# Single replacements in a nanobody designed against a quinol monooxygenase

The surface in question lies on a quinol monooxygenase from Larsenimonas, mostly in the C-terminal part of the chain shown, where a helical stretch runs beside β-strands. It presents both hydrophobic and charged side chains. The binder is a nanobody (VHH) of 113 residues.

Target sequence: MSITVIATIEAEEAHEKTVEKALRDVVSPSRDDAGCEMYVLSRDEDNSSLFVMLERWKDRSALKAHEQTPHYKTLMSTLKGKLVSVDIQVLDVLI

Starting nanobody: QVQLVESGGGLVQPGRSLRLSCAASGYISLIYPMAWYRQAPGKQRELVASILLVVYTKYADSVKGRFTISRDNGKNTVYLQMNSLKPEDTAVYYCNVGKDKYWGQGTQVTVSS

Co-folded model of the target and the binder:
């Protein structure tokens, strides 16, 4: 069953540009990961430190494999210590 | 179905340390928060610490600077390092994944002279 992931990520102001670059850099290789159906980075219209990654994965096995990739691990390493908050919603796809 | 098993609890003197472990029976995606809660007799269960994406951590005010949550994805295990323990930390500690998705059975921590 396909799953949707919505990750809302707020960067610390001092790290805004670093976090944005890391998030931008992960998109293209993530779209190439097996089972990736959607991977879209957005930024809040008013808060330049607030980012949303909208993802869809074919199944949980695809998501697990994505989490093991070098590009995902690089993202995690870069984000460490630079975030004000993270919220993740995991959704079943109904239609 | 994922099963969670806590270990590392016990009786210790104030000021000492304990390390709790919670082993999951299968892989837990990084997008699910993993957490430690505790419940003292006559009290509501409260969040102690949580970790999301291995990099984003939260702590109850009463444990900040003393407790550290961490996650070893290769072992499907989350840890709680508890330093400078106080009698007020006495409780049953529970491992949790995904808010209400999975709970462990709990491990007793008792801090007493």
């Amino acid at each position: 069953m396909s799953i949707t992931v919505i990750a809302t990520i707020e960067a610390e102001e001092a790290h805004e540009k670093t976090v944005e670059k890391a998030l931008r850099d992960v998109v293209s290789p993530s779209r190439d990961d097996a089972g990736c159906e959607m991977y879209v980075l957005s930024r809040d219209e008013d808060n330049s430190s607030l980012f949303v990654m909208l993802e869809r994965w074919k199944d949980r096995s695809a998501l697990k494999a994505h989490e093991q990739t070098p590009h995902y691990k690089t993202l995690m390493s870069t984000l460490k210590g630079k975030l004000v908050s993270v919220d993740i919603q995991v959704l079943d796809v109904l239609i | 179905q994922v099963q969670l098993v806590e270990s590392g609890g016990g009786l210790v003197q104030p000021g000492r340390s304990l390390r709790l472990s919670c082993a999951a029976s299968g892989y837990i995606s990084l997008i699910y928060p993993m957490a430690w809660y505790r419940q003292a007799p006559g009290k509501q269960r409260e969040l102690v610490a949580s970790i999301l994406l291995v990099v984003y951590t939260k702590y109850a005010d009463s444990v900040k600077g003393r407790f550290t949550i961490s996650r070893d994805n290769g072992k499907n295990t989350v840890y709680l390092q508890m330093n400078s323990l106080k009698p007020e930390d006495t409780a049953v500690y529970y491992c949790n994944v995904g808010k209400d998705k999975y709970w462990g059975q709990g491990t007793q921590v008792t801090v007493s002279s």

All structures and outcomes here are computed, and none has been confirmed by experiment. Residues are numbered sequentially along each chain, not by an antibody scheme. Each design is compared with the working design, the best one up to that point. At the outset this is the starting nanobody, which has no reliably predicted position on the target.

## Design 1: Ile31Val

When Ile31Val is introduced into CDR1, predicted binding improves. The complex now takes a defined arrangement, with Val31 against the target's strand residues Ile88 and Val90. Valine keeps isoleucine's hydrophobic, β-branched character with one carbon fewer, and may fit this spot more easily, although there are no dependable earlier contacts for comparison. This becomes the working design.

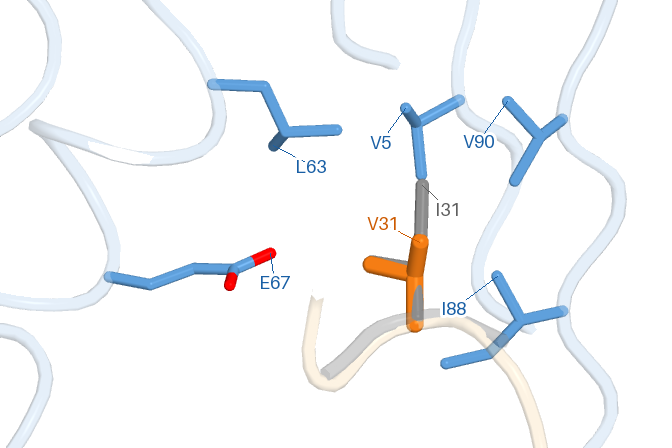
Ile31Val near target Leu63, Ile88 and Val90, with the old side chain in gray, the new one in orange and target residues in blue. Each close-up shows one of several predicted models, with close polar atoms joined by dashes; the text follows the consensus of the predictions, so the two can differ.

## Design 2: Leu30Gly

For the Leu30Gly variant, predicted affinity falls. In the working design, Leu30 of CDR1 rests against the target's helical Glu67 and Tyr72, and its backbone hydrogen-bonds to Glu67. With glycine, the model cannot place the binder with confidence. Removing the side chain probably both sacrifices the packing and loosens the backbone that makes the bond. Leu30 stays.

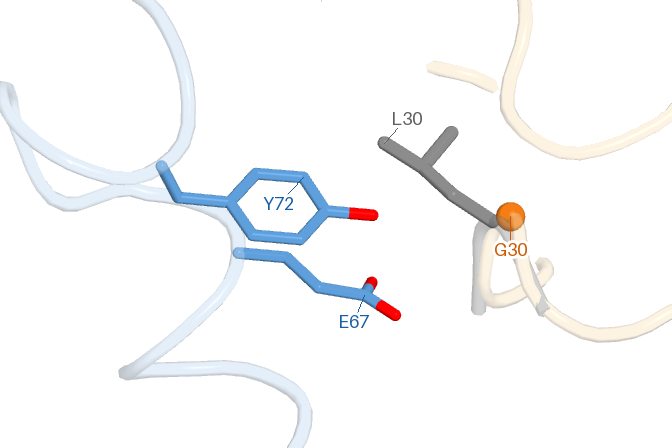
Leu30Gly beside target Glu67 and Tyr72.

## Design 3: Leu53Met

In a word, the prediction for Leu53Met is worse. Leu53 of CDR2 bridges the target's helix and strand by touching Met76 and Ile88, whereas the methionine variant has no dependable binding geometry. Methionine is also hydrophobic, but it is unbranched and more flexible, which suggests that shape matters here. The replacement is dropped.

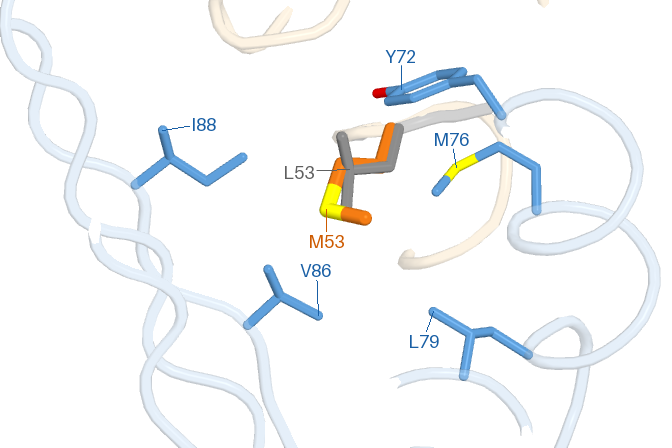
Leu53Met among target Tyr72, Met76, Val86 and Ile88.

## Design 4: Val55Ile

Grafting Val55Ile onto the working design improves its modelled grip on the target. Val55 of CDR2 contacts the target's Met76 and Lys80 at the end of the helix, and isoleucine keeps both while also reaching Leu79. The extra carbon appears to cover more hydrophobic surface without giving up β-branching. Ile55 is carried forward.

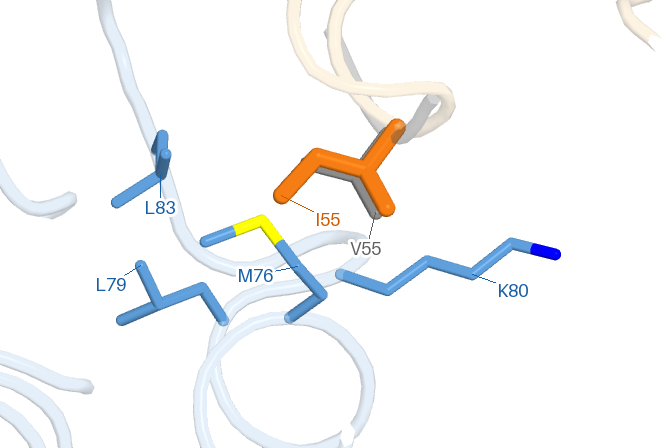
Val55Ile next to target Met76, Leu79, Lys80 and Leu83.

## Design 5: Ser29Asn

The consequence of Ser29Asn is greatly weakened predicted binding. Ser29 of CDR1 donates a hydrogen bond to the target's Glu67, and with asparagine the placement of the binder becomes uncertain. An amide can also donate hydrogen bonds, so the likely difficulty is its greater size and different geometry. Ser29 is retained.

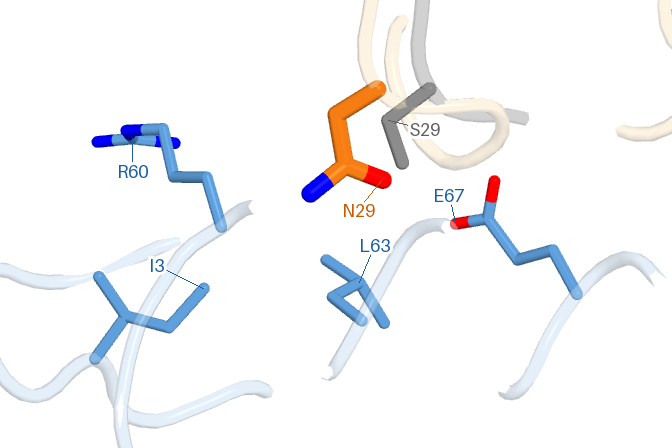
Ser29Asn, laid onto the earlier design's pose, near target Arg60, Leu63 and Glu67.

## Design 6: Leu53Tyr

When Leu53Tyr is introduced, computed binding declines sharply. Leucine's contacts with the target's Met76 and Ile88 give way to a complex that cannot be modelled reliably. A rigid ring with a polar tip is probably too bulky for the space between helix and strand. The working design is unchanged.

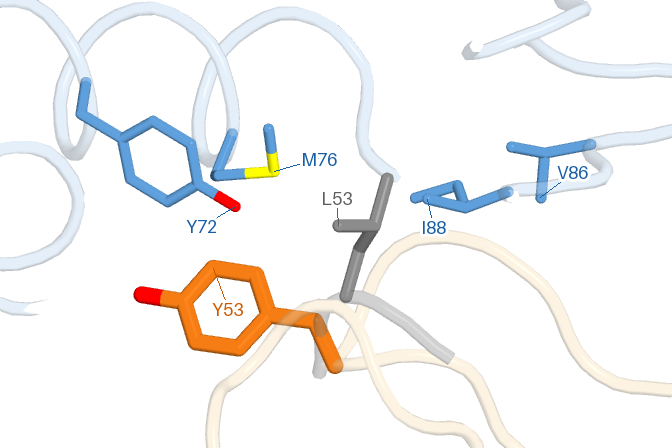
Leu53Tyr with target Tyr72, Met76, Val86 and Ile88.

## Design 7: Leu53Val

For the Leu53Val variant, expected affinity falls steeply. No trustworthy pose emerges, perhaps because valine is too short to span the target's Met76 and Ile88. A smaller, a larger and a more flexible side chain have each fared worse here, pointing to a close fit for leucine, which stays.

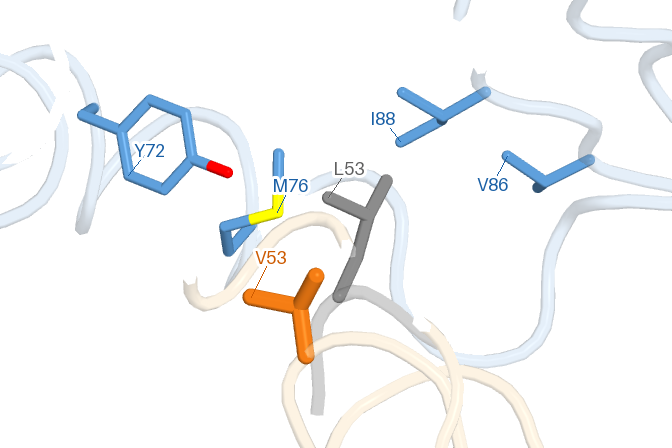
Leu53Val facing target Tyr72, Met76, Val86 and Ile88.

## Design 8: Tyr27Glu

The predicted effect of Tyr27Glu is roughly neutral. Tyr27 of CDR1 lies against the target's Lys64 and hydrogen-bonds to Glu67, while Glu27 shows only a backbone hydrogen bond with Lys64. That bond, or general attraction to the lysine's positive charge, may offset what is lost. With no clear gain, the working design keeps Tyr27.

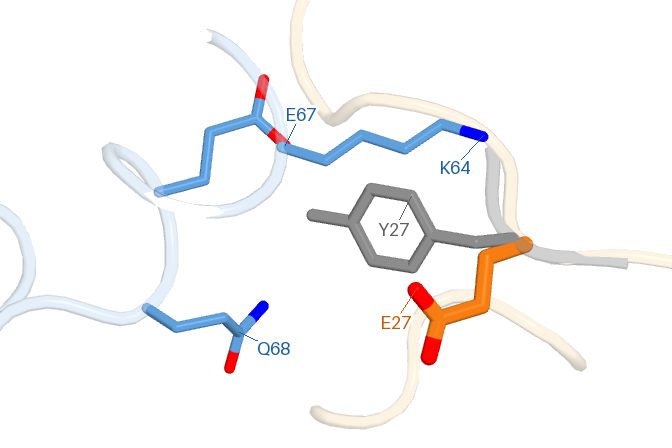
Tyr27Glu alongside target Lys64, Glu67 and Gln68.

## Design 9: Ile55Leu

Grafting Ile55Leu onto the working design greatly loosens its predicted grip. Ile55 fits against the target's Met76, Leu79 and Lys80, but its isomer leaves the binder without a well-defined position. Valine and isoleucine both support a defined complex and both branch at the β-carbon, so leucine's more distant branch may suit the site or the loop poorly. Ile55 remains.

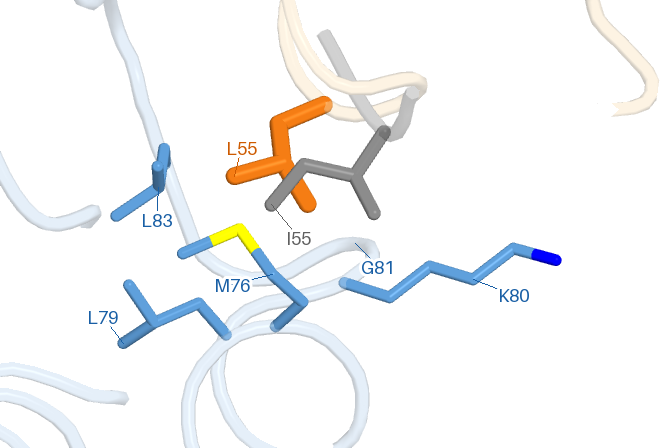
Ile55Leu near target Met76, Leu79, Lys80 and Leu83.

## Design 10: Tyr56His

Tyr56His results in weakened predicted binding. Tyr56 of CDR2 lies along the target's strand at Val84, Ser85 and Val86 and hydrogen-bonds to the backbone of Val84. Histidine still touches Ser85 and Val86 but loses both interactions with Val84, presumably because it is shorter and lacks the hydroxyl. Tyr56 is kept.

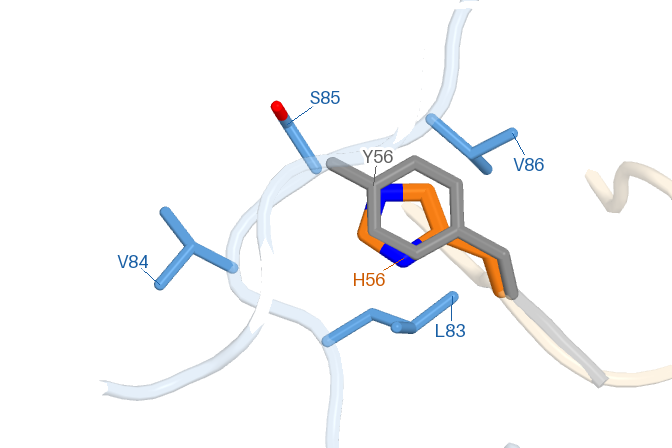
Tyr56His along target Leu83, Val84, Ser85 and Val86.

## Design 11: Leu52Thr

When Leu52Thr is introduced, modelled binding declines markedly. Leu52 of CDR2 covers the target's strand residues Val86 and Ile88, and the threonine variant yields no convincing complex. Threonine is shorter and brings a hydroxyl to a nonpolar patch, either of which could account for the loss. It is not adopted.

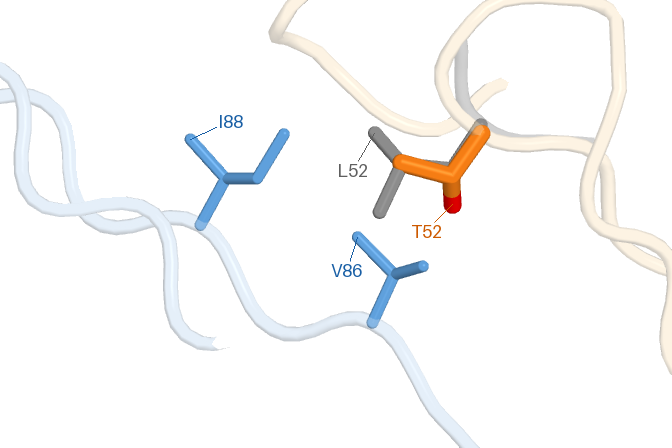
Leu52Thr opposite target Val86 and Ile88.

## Design 12: Ser29Arg

For the Ser29Arg variant, predicted affinity falls by a large margin. Arginine could in principle form a salt bridge with the target's Glu67, serine's hydrogen-bond partner, yet the binder no longer docks with any certainty. As with asparagine, crowding is a plausible cause, and repulsion from the target's nearby Arg60 may add to it. Ser29 stays.

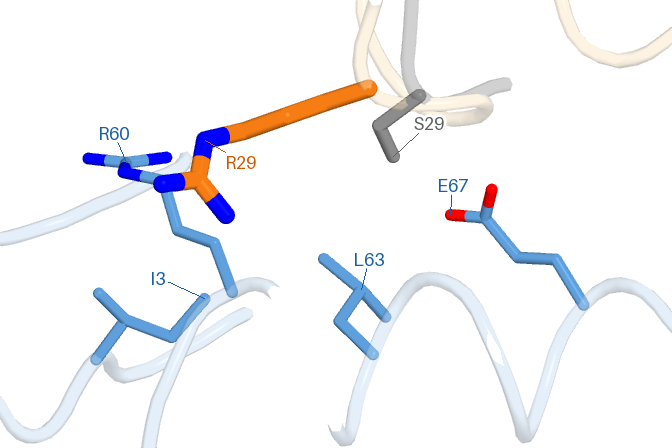
Ser29Arg, superposed on the earlier design's pose, with target Arg60, Leu63 and Glu67.

## Design 13: Met34Ile

In brief, Met34Ile is predicted to be better. Neither residue at this CDR1 position makes a consistent contact with the target, but the binder's Tyr27 gains packing against the target's Gln68. Position 34 typically faces into a nanobody's core, so isoleucine may act indirectly, by adjusting how the loop sits. Ile34 joins the working design.

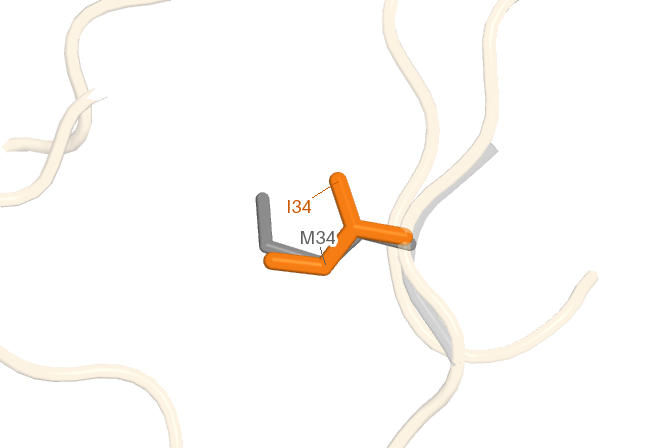
Met34Ile, with no target residue close enough to be drawn.

## Design 14: Leu52Ile

Grafting Leu52Ile onto the working design leaves its predicted grip about the same. Isoleucine covers the target's Val86 and Ile88 as leucine does, consistent with a need for hydrophobic bulk that threonine does not supply. Elsewhere, the binder's Tyr56 recovers packing against target Val84, while Tyr27 loses its packing on target Gln68 and Val31 its contact with target Leu63. Leu52 is retained.

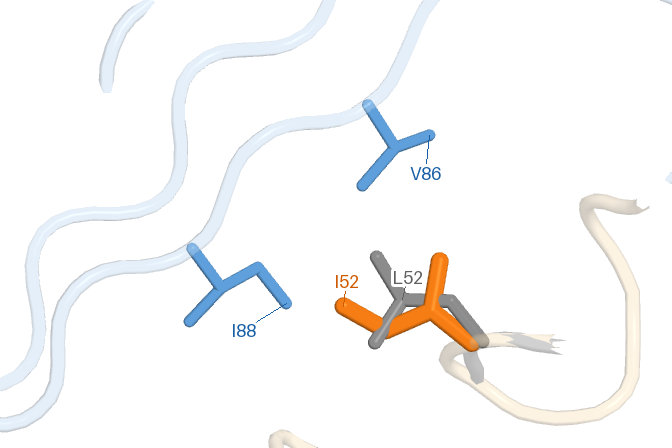
Leu52Ile beside target Val86 and Ile88.

## Design 15: Ile55Pro

The consequence of Ile55Pro is a large loss of predicted binding. Isoleucine's contacts with the target's Met76, Leu79 and Lys80 are replaced by an unresolved binding mode. Proline has less reach, constrains the backbone and lacks an amide hydrogen, so it may distort CDR2 as well as cover less surface. Ile55 stays.

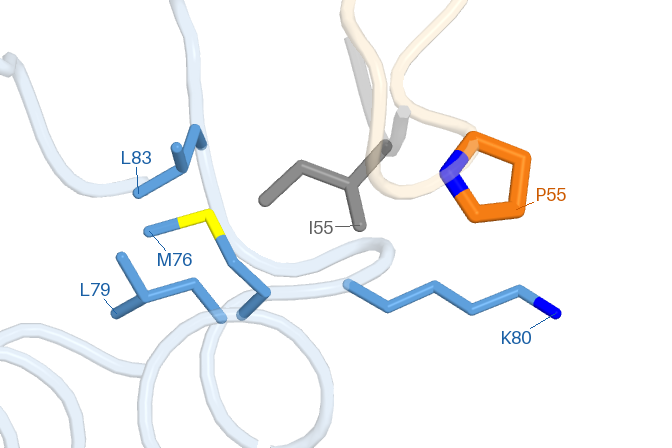
Ile55Pro near target Met76, Leu79, Lys80 and Leu83.

## Design 16: Tyr27Val

When Tyr27Val is introduced, computed binding declines. Tyr27 now lies against the target's Lys64 and Gln68 and hydrogen-bonds to Glu67 and Gln68, whereas valine makes only a backbone hydrogen bond with Lys64. Glutamate made that same bond at no clear cost, albeit in an earlier working design. A short, nonpolar side chain may simply be less suited to this polar face of the helix. Tyr27 is kept.

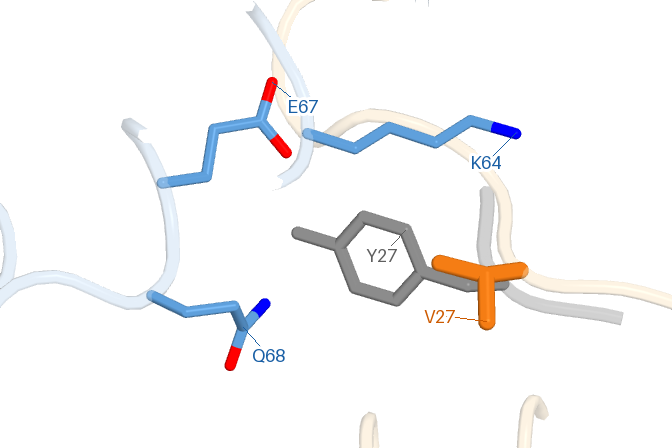
Tyr27Val alongside target Lys64, Glu67 and Gln68.

## Design 17: Val54Ala

For the Val54Ala variant, predicted affinity rises. Neither side chain at this CDR2 position touches the target consistently, and the only contact change is that the binder's Tyr27 stops packing against target Gln68. The contacts therefore do not explain the gain, though a smaller residue might ease the loop's conformation. Ala54 is carried forward.

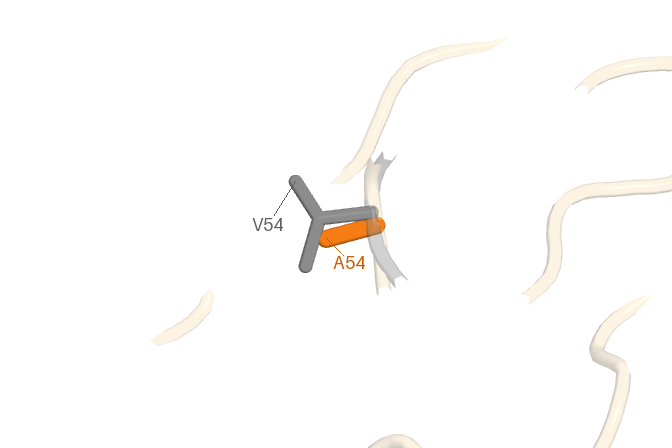
Val54Ala, with no target residue near enough to be shown.

## Design 18: Leu52Ile

Leu52Ile, now in the presence of Ala54, is predicted to be roughly neutral. Isoleucine again preserves leucine's contacts with the target's Val86 and Ile88. The binder's Leu53 additionally reaches target Val86, and Tyr56 reaches target Leu83, but these added contacts bring no clear benefit. The working design keeps Leu52.

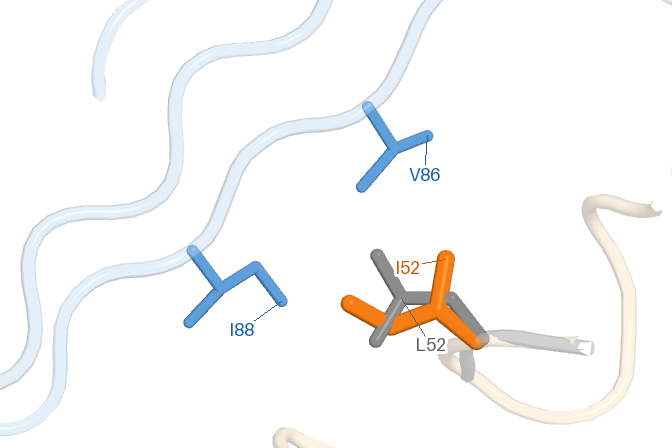
Leu52Ile against target Val86 and Ile88.

## The resulting nanobody

The best design overall is design 17, which carries Ile31Val + Met34Ile + Val54Ala + Val55Ile. It is predicted to bind far better than the starting nanobody, although confidence in its modelled interface is only moderate.

Final sequence: QVQLVESGGGLVQPGRSLRLSCAASGYISLVYPIAWYRQAPGKQRELVASILLAIYTKYADSVKGRFTISRDNGKNTVYLQMNSLKPEDTAVYYCNVGKDKYWGQGTQVTVSS

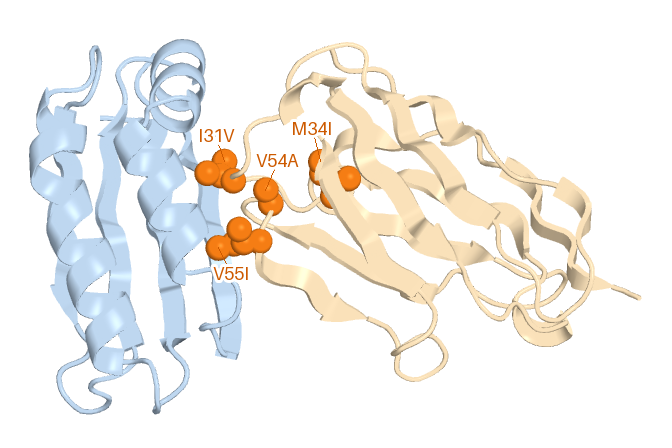
The final complex, with the target in pale blue, the binder in pale orange and the side chains that differ from the start as orange spheres.

## What this target wants from a binder

The predictions favor closely fitted aliphatic side chains over the target's hydrophobic helix and strand surface. In the binder, these are valine at 31 against target Leu63, Ile88 and Val90, leucine or isoleucine at 52 against Val86 and Ile88, leucine at 53 between Met76 and Ile88, and isoleucine at 55 against Met76, Leu79 and Lys80. The binder's Tyr32 also touches target Val90, but its importance is untested.

Hydrogen bonds border this patch. The target's Glu67 pairs with the binder's small Ser29, with Tyr27 and with the backbone of Leu30, whose side chain also rests on target Tyr72. Position 27 appears to suit a long side chain with a polar end, either tyrosine or glutamate. On the strand side, position 56 favors tyrosine, which reaches the backbone of target Val84. Away from direct contact, Ile34 and Ala54 are preferred, possibly through loop shape.

The predictions most strongly disfavor asparagine or arginine at 29, threonine at 52, tyrosine or valine at 53, and leucine or proline at 55. Valine at 27, glycine at 30, methionine at 53 and histidine at 56 are also unfavorable. Hydrophobicity alone does not appear to be enough, since side-chain length and branching can change the predicted outcome even between close chemical relatives.